Biochemist: Our target is a DUF86 domain-containing protein from Campylobacterales. The chosen site mixes two kinds of chemistry. A greasy strip formed by A79, L82, I85, A96, I97 and I101 runs between charged and polar groups such as D31, D75, K81, D92 and D100. A binder has to cover the strip without stranding the charges. What are we working from?

Target sequence: MSNSLLCDKLQDILEAIEIVQNRTVSILTPDKFTDSDDGLVLFDSILMRLQTIGETLKSIEKSDSVFFAKFADSDIEGAIKLRDIISHHYADINPAIVFDICKNHLDQLKSKIQTMLNEACR

Starting binder, a 68-residue minibinder: GPTPRQRRKMRELLAANSGQPFPFAVLLQEAQIIFRRRGAGALDPMVRRLSPEQRSILAEHLSIVAEE

Structure prediction before any mutation:
């Protein structure tokens, strides 16, 4: 049960990362998030997925603390911090920083999640 | 909100510094919030942990934010 649930949580995180990447593949500038109502809807959807990623990592920290401690690093801490920022300071989120995260930093996080999956999902 | 010029400057800054690690991008967002709510002095604990290059990027980031 614990390893099966842990594996499921990690797969949910990977899926959320891939959704963000797919939804932003055609976005060439951060202006796209703010230049139309459709762009704002997209921006909100991206924030929700980034928040879910951090929330699920926090859940793993609580439920599987020994496993979590093996993999905890600044990338994982960054994802959890980003969730805290989105949850508490939504109105202050800079779309240009979110764009940078989506285009330039999700591969790093994704690679870390894949490493965790390889151990948890055996 | 930010002018087109300010948005372009921010985009160019982040693109030029895309080699920075993921946690640094999150730190820039946190720093912006702290700066707006409490001013530059409240950033001292955060700044102590940064490299000279990262401090320069943060300073430029906050300069653009302050123009808003």
């Amino acid at each position: 049960m614990s390893n099966s649930l842990l594996c499921d949580k990690l797969q949910d995180i990977l899926e959320a990362i891939e959704i963000v990447q797919n939804r932003t593949v055609s976005i060439l500038t951060p202006d796209k998030f703010t230049d139309s109502d459709d762009g704002l809807v997209l921006f909100d959807s991206i924030l929700m997925r980034l928040q879910t990623i951090g929330e699920t990592l926090k859940s793993i920290e609580k439920s599987d603390s020994v496993f979590f401690a093996k993999f905890a690093d600044s990338d994982i801490e960054g994802a959890i911090k980003l969730r805290d920022i989105i949850s508490h300071h939504y109105a202050d989120i800079n779309p240009a920083i979110v764009f940078d995260i989506c285009k330039n930093h999700l591969d790093q996080l994704k690679s870390k999640i894949q490493t965790m999956l390889n151990e948890a999902c055996r | 909100g930010p002018t087109p010029r300010q948005r372009r400057k921010m985009r160019e800054l982040l693109a030029a510094n895309s080699g920075q690690p993921f946690p640094f991008a999150v730190l820039l967002q946190e720093a912006q919030i702290i700066f707006r709510r409490r001013g530059a002095g409240a950033l001292d604990p955060m700044v102590r942990r940064l490299s000279p290059e990262q401090r320069s990027i943060l300073a430029e980031h906050l300069s653009i934010v302050a123009e808003e």

Structural biologist: Every structure and every outcome here is computed, and nobody has measured binding, so read each effect as a prediction. The starting binder is the first baseline, and a variant replaces it only if its predicted binding is better. Helix 2 of the binder supplies most of the contacts, with help from helix 1 and one residue of helix 4.

Biochemist: Start with E30Q. Binder E30, on helix 2, lies against the target's K81 and forms a salt bridge with it. What does the replacement do?

Structural biologist: E30Q is expected to reduce affinity, so the baseline stays. Q30 still rests against K81, but the salt bridge is gone. Glutamine is about the same size as glutamate but carries no charge, which probably explains the loss beside a lysine.

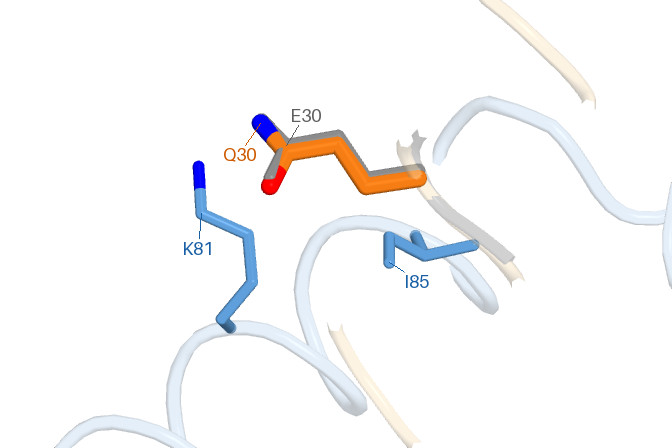
Close-up of E30Q with target residues K81 and I85; the old side chain is gray, the new one orange and the target's residues blue. The close-ups each come from a single predicted structure, whose polar contacts are dashed; the discussion ignores those that don't recur across predictions.

Biochemist: Next is R7T/P21L. R7, on helix 1, makes a salt bridge with the target's D31. P21, in the loop before helix 2, only grazes H105 and Q108.

Structural biologist: The pair is predicted to diminish binding, and the baseline is unchanged. T7 touches the target's P30 but has no charge to offer D31. L21 makes the same marginal contacts as the proline did. The missing salt bridge is a likely contributor, though the two replacements were never separated.

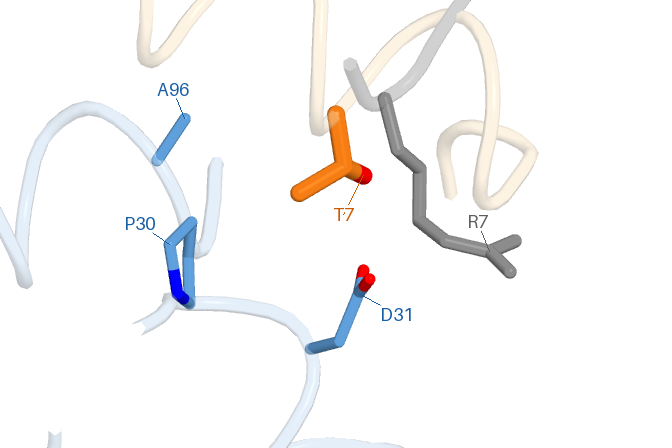
Close-up of R7T with target residues P30, D31 and A96.

Biochemist: V26M puts a longer side chain in the middle of helix 2. V26 sits against the target's K81 and L82.

Structural biologist: A predicted loss, even though M26 gains contacts, reaching I85 and I101 as well as K81 and L82. Elsewhere, binder R11 loses T29 and P30, and S18 loses N104. Perhaps the larger side chain fits only at the expense of its neighbors, but the contacts don't settle it. The baseline remains as it was.

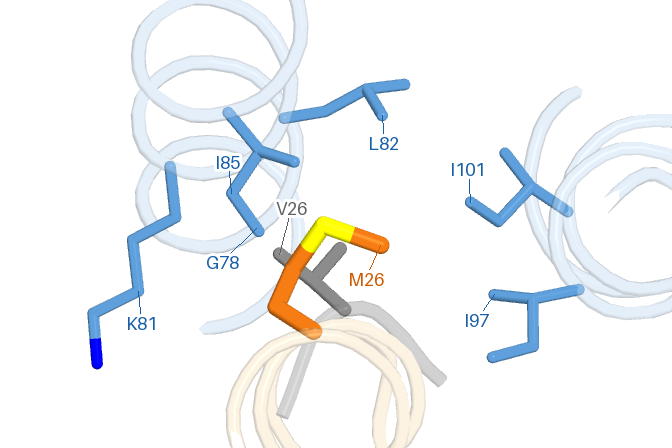
Close-up of V26M with target residues G78, K81, L82, I85, I97 and I101.

Biochemist: Now A25S/R37Y, both on helix 2. A25 touches the target's I101, and R37 forms a salt bridge with D92.

Structural biologist: This variant is expected to reduce affinity greatly, so it is set aside. The model can't place either new side chain reliably, so there are no new contacts to interpret. One plausible factor is that tyrosine lacks the positive charge that arginine presents to D92. The share due to A25S is unknown.

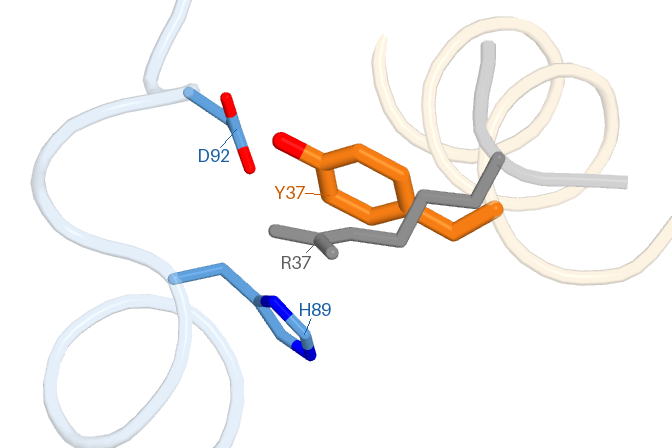
Close-up of R37Y, laid onto the earlier design's pose, with target residues H89 and D92.

Biochemist: F22H targets the start of helix 2. F22 presses on the target's D75, G78, A79, I101 and H105, and its backbone hydrogen-bonds to Q108.

Structural biologist: A large predicted loss from a single replacement. The position of H22 is not predicted with any confidence, so its contacts can't be compared. Histidine is aromatic too, but it is smaller and more polar than phenylalanine, which probably suits this partly greasy pocket less well. F22 stays in the baseline.

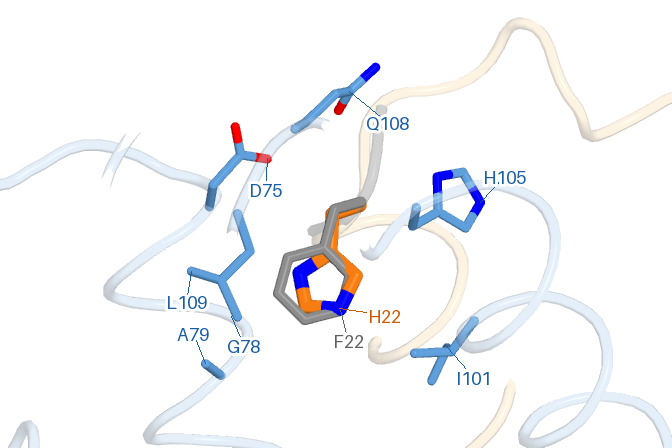
Close-up of F22H with target residues D75, G78, A79, I101, H105, Q108 and L109.

Biochemist: F22L/A25K keeps position 22 greasy but puts a charge at 25. The old residues are the same F22, with its broad contacts, and A25, which touches the target's I101.

Structural biologist: Binding is again predicted to drop sharply. L22 keeps D75, I101 and H105 but loses G78, A79 and the backbone hydrogen bond. K25 gains a salt bridge with the target's D100 and also touches H105. R7 loses its salt bridge with D31, and S18 its contact with N104. The new charge pair evidently doesn't make up for the rest, but the pair can't tell us which replacement costs more. The baseline holds.

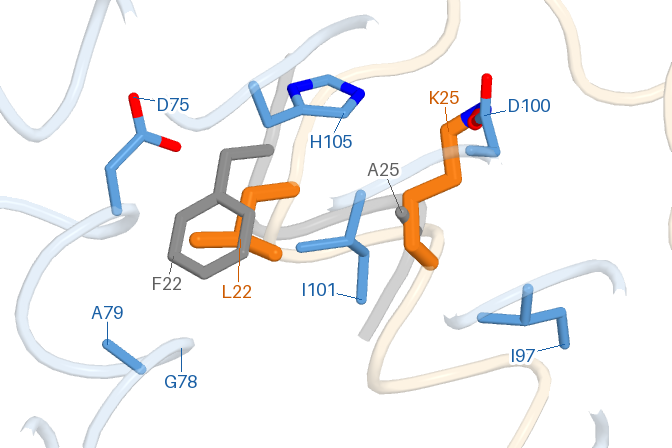
Close-up of F22L/A25K with target residues D75, G78, A79, I97, D100, I101 and H105.

Biochemist: F22R tests a long, positively charged side chain in place of the same phenylalanine. The target's D75 is close by.

Structural biologist: F22R is expected to weaken binding severely, and the baseline is kept. No dependable position emerges for R22, so a salt bridge with D75 can't be claimed. The likely reason is that a charged side chain is a poor substitute for an aromatic ring against A79 and I101.

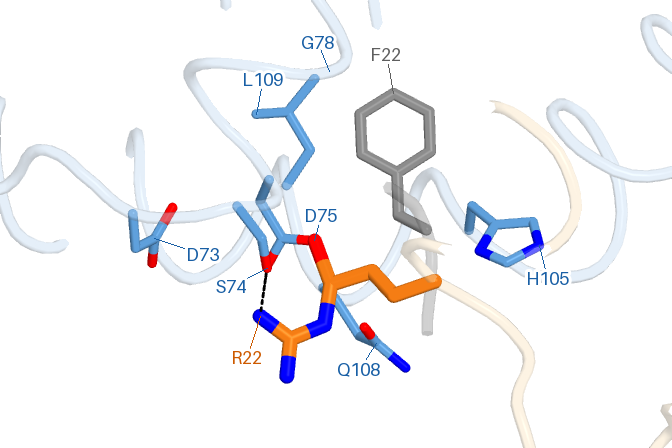
Close-up of F22R with target residues D73, S74, D75, G78, H105, Q108 and L109.

Biochemist: F22L/H61G returns to leucine at 22 and also changes helix 4, where H61 touches the target's I97.

Structural biologist: A steep predicted loss. This time L22 reaches all five residues that F22 touched, but without the backbone hydrogen bond to Q108. G61 has no side chain and makes no lasting contact with the target. Binder N17 gains hydrogen bonds to D100 and H105, while R11 loses T29 and P30, and Q29 loses its bond to the backbone of D92. Losing the contact with I97 may contribute, but the cost can't be divided between the two replacements. The baseline is retained.

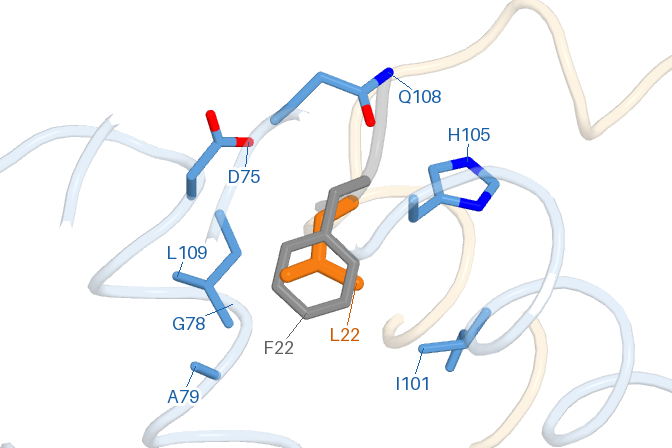
Close-up of F22L with target residues D75, G78, A79, I101, H105, Q108 and L109.

Biochemist: L28K/H61S also changes position 61. L28, on helix 2, is only marginally in contact with the target's I97, whereas H61 rests on it.

Structural biologist: This pair, too, is predicted to diminish binding by a wide margin. K28 stays at the fringe, near I97 and D100, and forms no salt bridge. S61 has no steady contact with the target. R11 loses T29 and P30, and L14 exchanges A96 for F99. Serine is probably too small to replace histidine at I97, though L28K may share the blame. The baseline doesn't move.

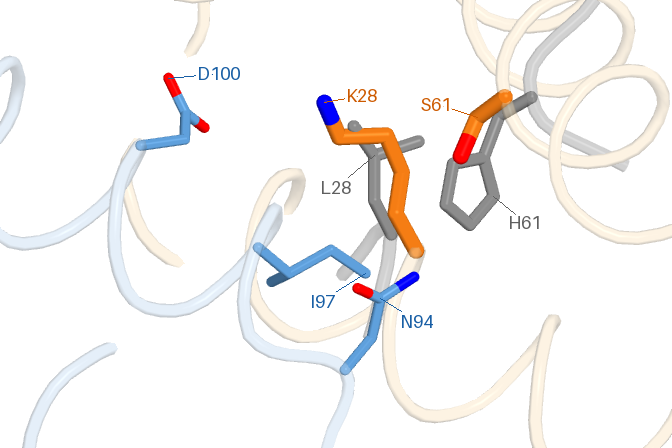
Close-up of L28K/H61S with target residues N94, I97 and D100.

Biochemist: R11K/A25L swaps one positive charge for another on helix 1 and enlarges position 25. R11 lies on the target's T29 and P30, and A25 on I101.

Structural biologist: The prediction is a loss, though not among the largest. K11 keeps P30 and gains a salt bridge with D31, and L25 touches D100, I101 and H105. Against that, S18 loses N104 and H61 loses I97. Those distant losses may matter, but the local contacts look improved and don't explain the result. The baseline stands.

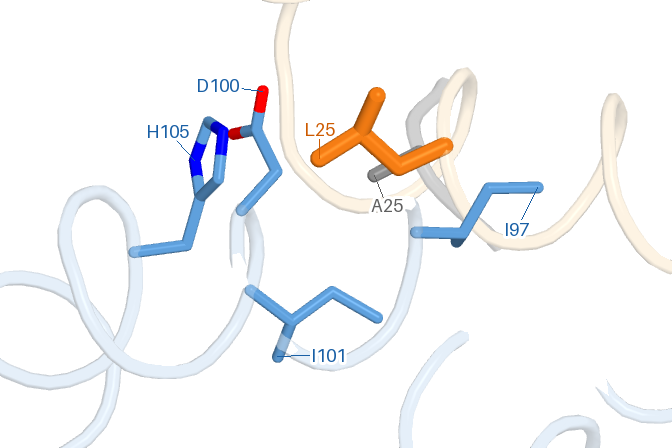
Close-up of A25L with target residues I97, D100, I101 and H105.

Biochemist: V26A/R37K shortens two helix 2 side chains. V26 covers the target's K81 and L82, and R37 pairs with D92.

Structural biologist: This one is expected to reduce affinity markedly. A26 still touches K81 but no longer L82. K37 preserves the salt bridge with D92, so the charge itself is not what goes missing. E30 also loses its packing against K81. The small alanine probably leaves the greasy surface less well covered, although R37K can't be cleared. The variant isn't adopted.

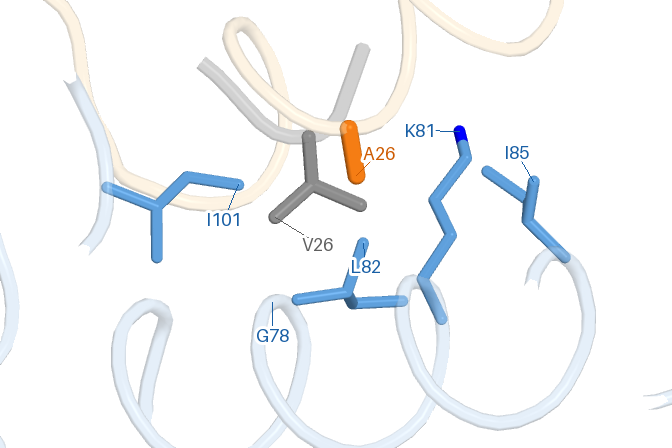
Close-up of V26A with target residues G78, K81, L82, I85 and I101.

Biochemist: Q32Y brings an aromatic ring to helix 2. Q32 hydrogen-bonds to the target's N94.

Structural biologist: A predicted loss, with the baseline left in place. Y32 makes only glancing contact with D92 and N94, and the hydrogen bond disappears. R11 also loses T29 and P30, and L14 loses A96. The bulky ring probably suits this polar spot less well than glutamine does.

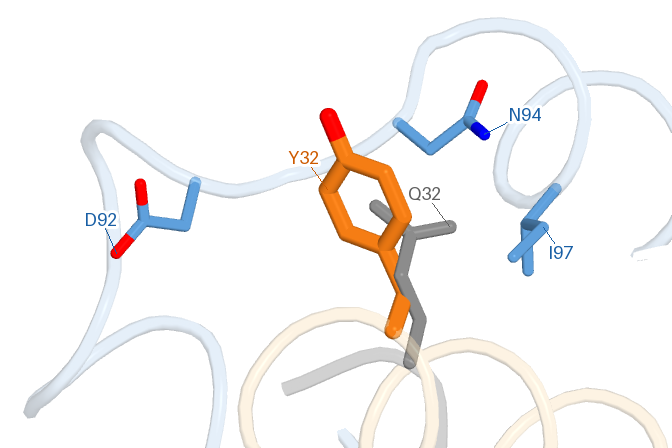
Close-up of Q32Y with target residues D92, N94 and I97.

Biochemist: Q29F/E30Q changes two neighbors on helix 2. Q29 touches the target's I85, I93 and I97, and its side chain bonds to the backbone of D92 and N94. E30 pairs with K81.

Structural biologist: Affinity is expected to fall a long way. Neither new side chain settles into a trustworthy position. Phenylalanine could suit the isoleucines, but it can't form the hydrogen bonds that glutamine makes. E30Q alone was already predicted to cost binding, so some of the loss may come from there. The baseline is still the starting binder.

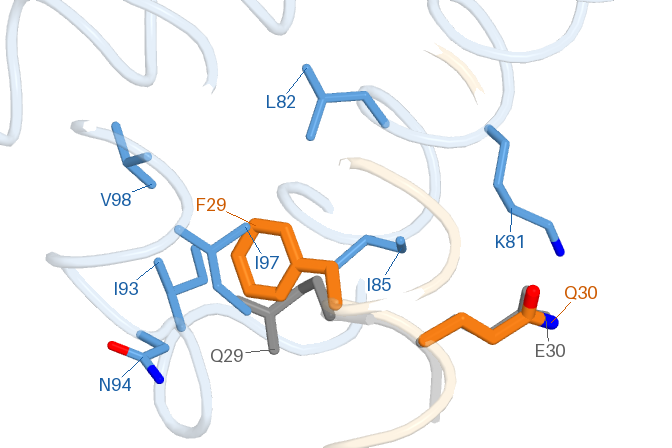
Close-up of Q29F/E30Q with target residues K81, L82, I85, I93, N94, I97 and V98.

Biochemist: P23A/A25V works at the start of helix 2. P23 sits against the target's S74, and A25 touches I101.

Structural biologist: The pair is predicted to boost binding, and it becomes the new baseline. A23 forms a backbone hydrogen bond to S74 and touches both S74 and E77. V25 keeps I101 and adds H105. Unlike proline, alanine leaves its backbone NH free, which may help here, while valine offers a little more greasy surface. The gain belongs to the pair, since neither replacement was tried alone.

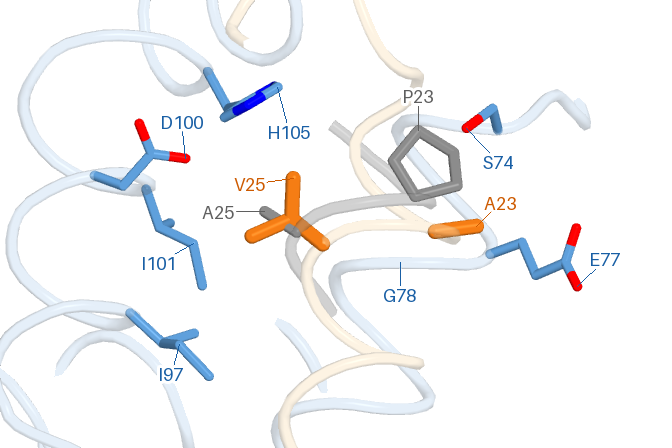
Close-up of P23A/A25V with target residues S74, E77, G78, I97, D100, I101 and H105.

Biochemist: On that baseline comes F22Q. F22 still covers the target's D75, G78, A79, I101 and H105, and its backbone now bonds to S74.

Structural biologist: A heavy predicted loss. Q22 touches only H105, and the backbone bonds to S74 from positions 22 and 23 both vanish. A polar, non-aromatic side chain seems unable to cover the surface that phenylalanine covers. The P23A/A25V baseline continues.

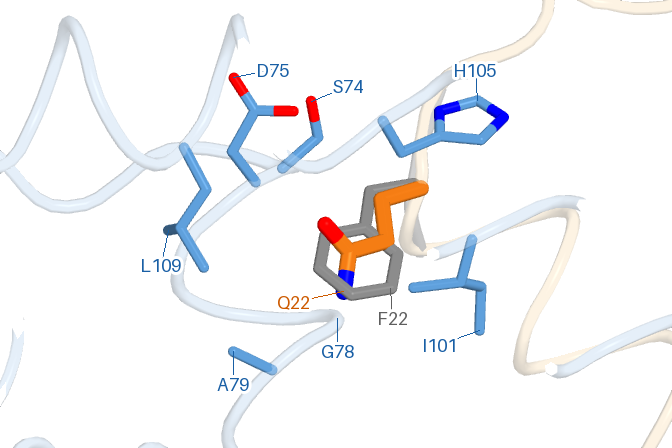
Close-up of F22Q with target residues S74, D75, G78, A79, I101, H105 and L109.

Biochemist: P21D/E30D introduces one acid and shortens another. P21 skims the target's S74 and H105, and E30 pairs with K81.

Structural biologist: The variant is expected to reduce affinity substantially, so the baseline stays put. D21 gains a hydrogen bond to S74, and D30 keeps its salt bridge with K81. However, A23 loses its backbone bond to S74. D21 may be competing for that serine, but the evidence is thin, and the pair doesn't show which replacement does the damage.

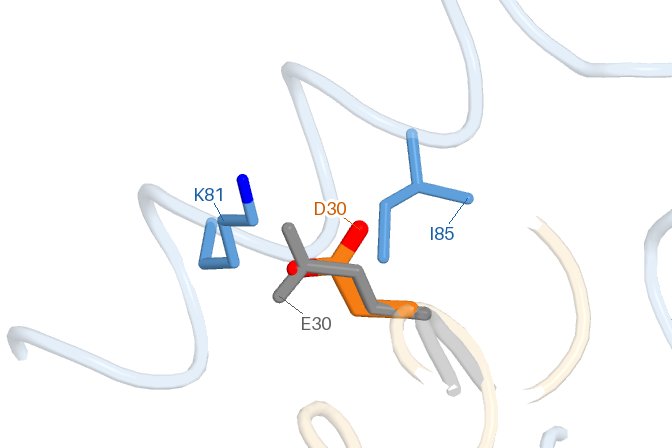
Close-up of E30D with target residues K81 and I85.

Biochemist: Q32E returns to position 32, giving it a negative charge. Q32 hydrogen-bonds to the target's N94.

Structural biologist: A predicted gain, so Q32E joins P23A/A25V in the baseline. E32 keeps the hydrogen bond to N94 and also packs against it. R7 now touches the target's P30, and R11 touches F99. Glutamate is similar in size to glutamine and still polar, so it plausibly fits the same spot. The contacts don't fully show why it should be better.

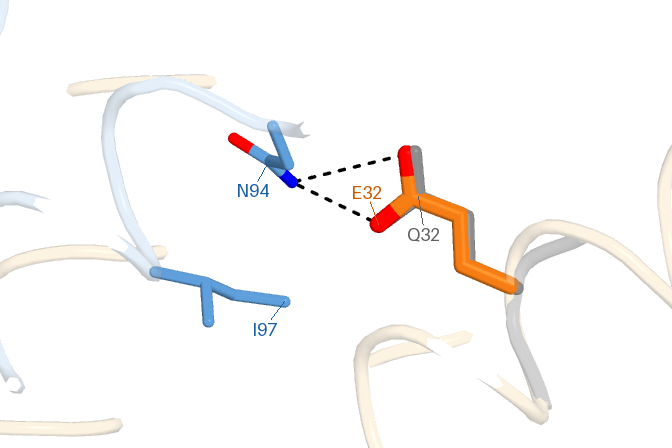
Close-up of Q32E with target residues N94 and I97.

Biochemist: L28M/H61Y revisits two positions facing the target's I97. L28 is at the edge of contact, and H61 rests on it.

Structural biologist: Predicted binding is essentially unchanged, so the baseline isn't replaced. M28 remains marginal. Y61 keeps I97 and adds a hydrogen bond to N94, while V25 gains I97. In exchange, R7 loses T34 and Q29 loses its bond to the backbone of D92. These gains and losses may roughly cancel.

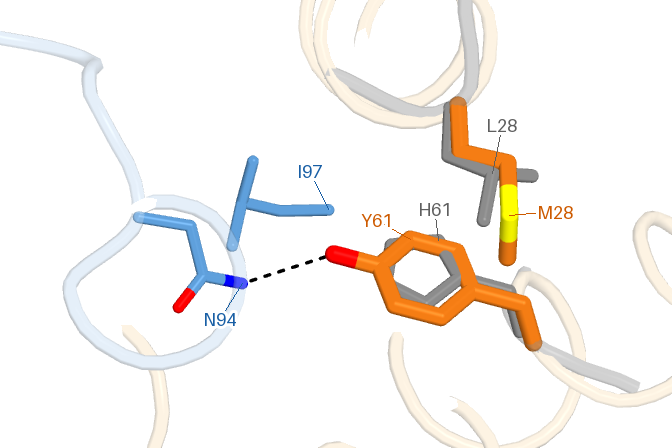
Close-up of L28M/H61Y with target residues N94 and I97.

Biochemist: Which design comes out best overall?

Structural biologist: The baseline carrying P23A/A25V/Q32E. It is predicted to bind far better than the starting binder, and its modelled interface is confident.

Final binder: GPTPRQRRKMRELLAANSGQPFAFVVLLQEAEIIFRRRGAGALDPMVRRLSPEQRSILAEHLSIVAEE

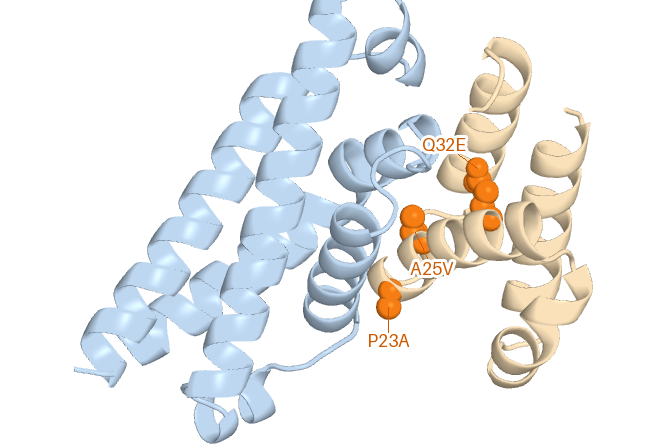
The whole final complex, with the target pale blue, the binder pale orange and the side chains that differ from the start shown as orange spheres.

Biochemist: So what does this target want from a binder?

Structural biologist: The predictions favor phenylalanine at position 22, against D75, G78, A79, I101 and H105. Histidine, arginine and glutamine each look very costly there, and leucine appears only in pairs that fare badly. At 25, a modest greasy residue such as valine is favored, though its support comes from a pair with P23A. Valine also looks best at 26, since methionine is predicted to be worse and alanine falls within a losing pair.

Biochemist: And the charged and polar positions?

Structural biologist: Keep an acid at 30 for K81. Glutamate is the safer choice, because aspartate was tried only alongside P21D. Keep R7 near D31 and R37 near D92, with the caution that their replacements were tested only in pairs. Q29 is worth keeping for its mix of greasy contacts and hydrogen bonds, again on paired evidence. Position 32 favors a polar side chain that can bond to N94, with glutamate ahead of glutamine and tyrosine disfavored. At 61, a side chain large enough to reach I97 seems useful: histidine and tyrosine keep that contact, while glycine and serine lose it in pairs that do poorly.

Biochemist: What should a designer avoid?

Structural biologist: Avoid putting polar or charged side chains where F22 sits, and avoid removing the charge that faces K81. Be wary, too, of judging a replacement by its new contacts alone. V26M and R11K/A25L both gain contacts locally, yet both are predicted to bind less well.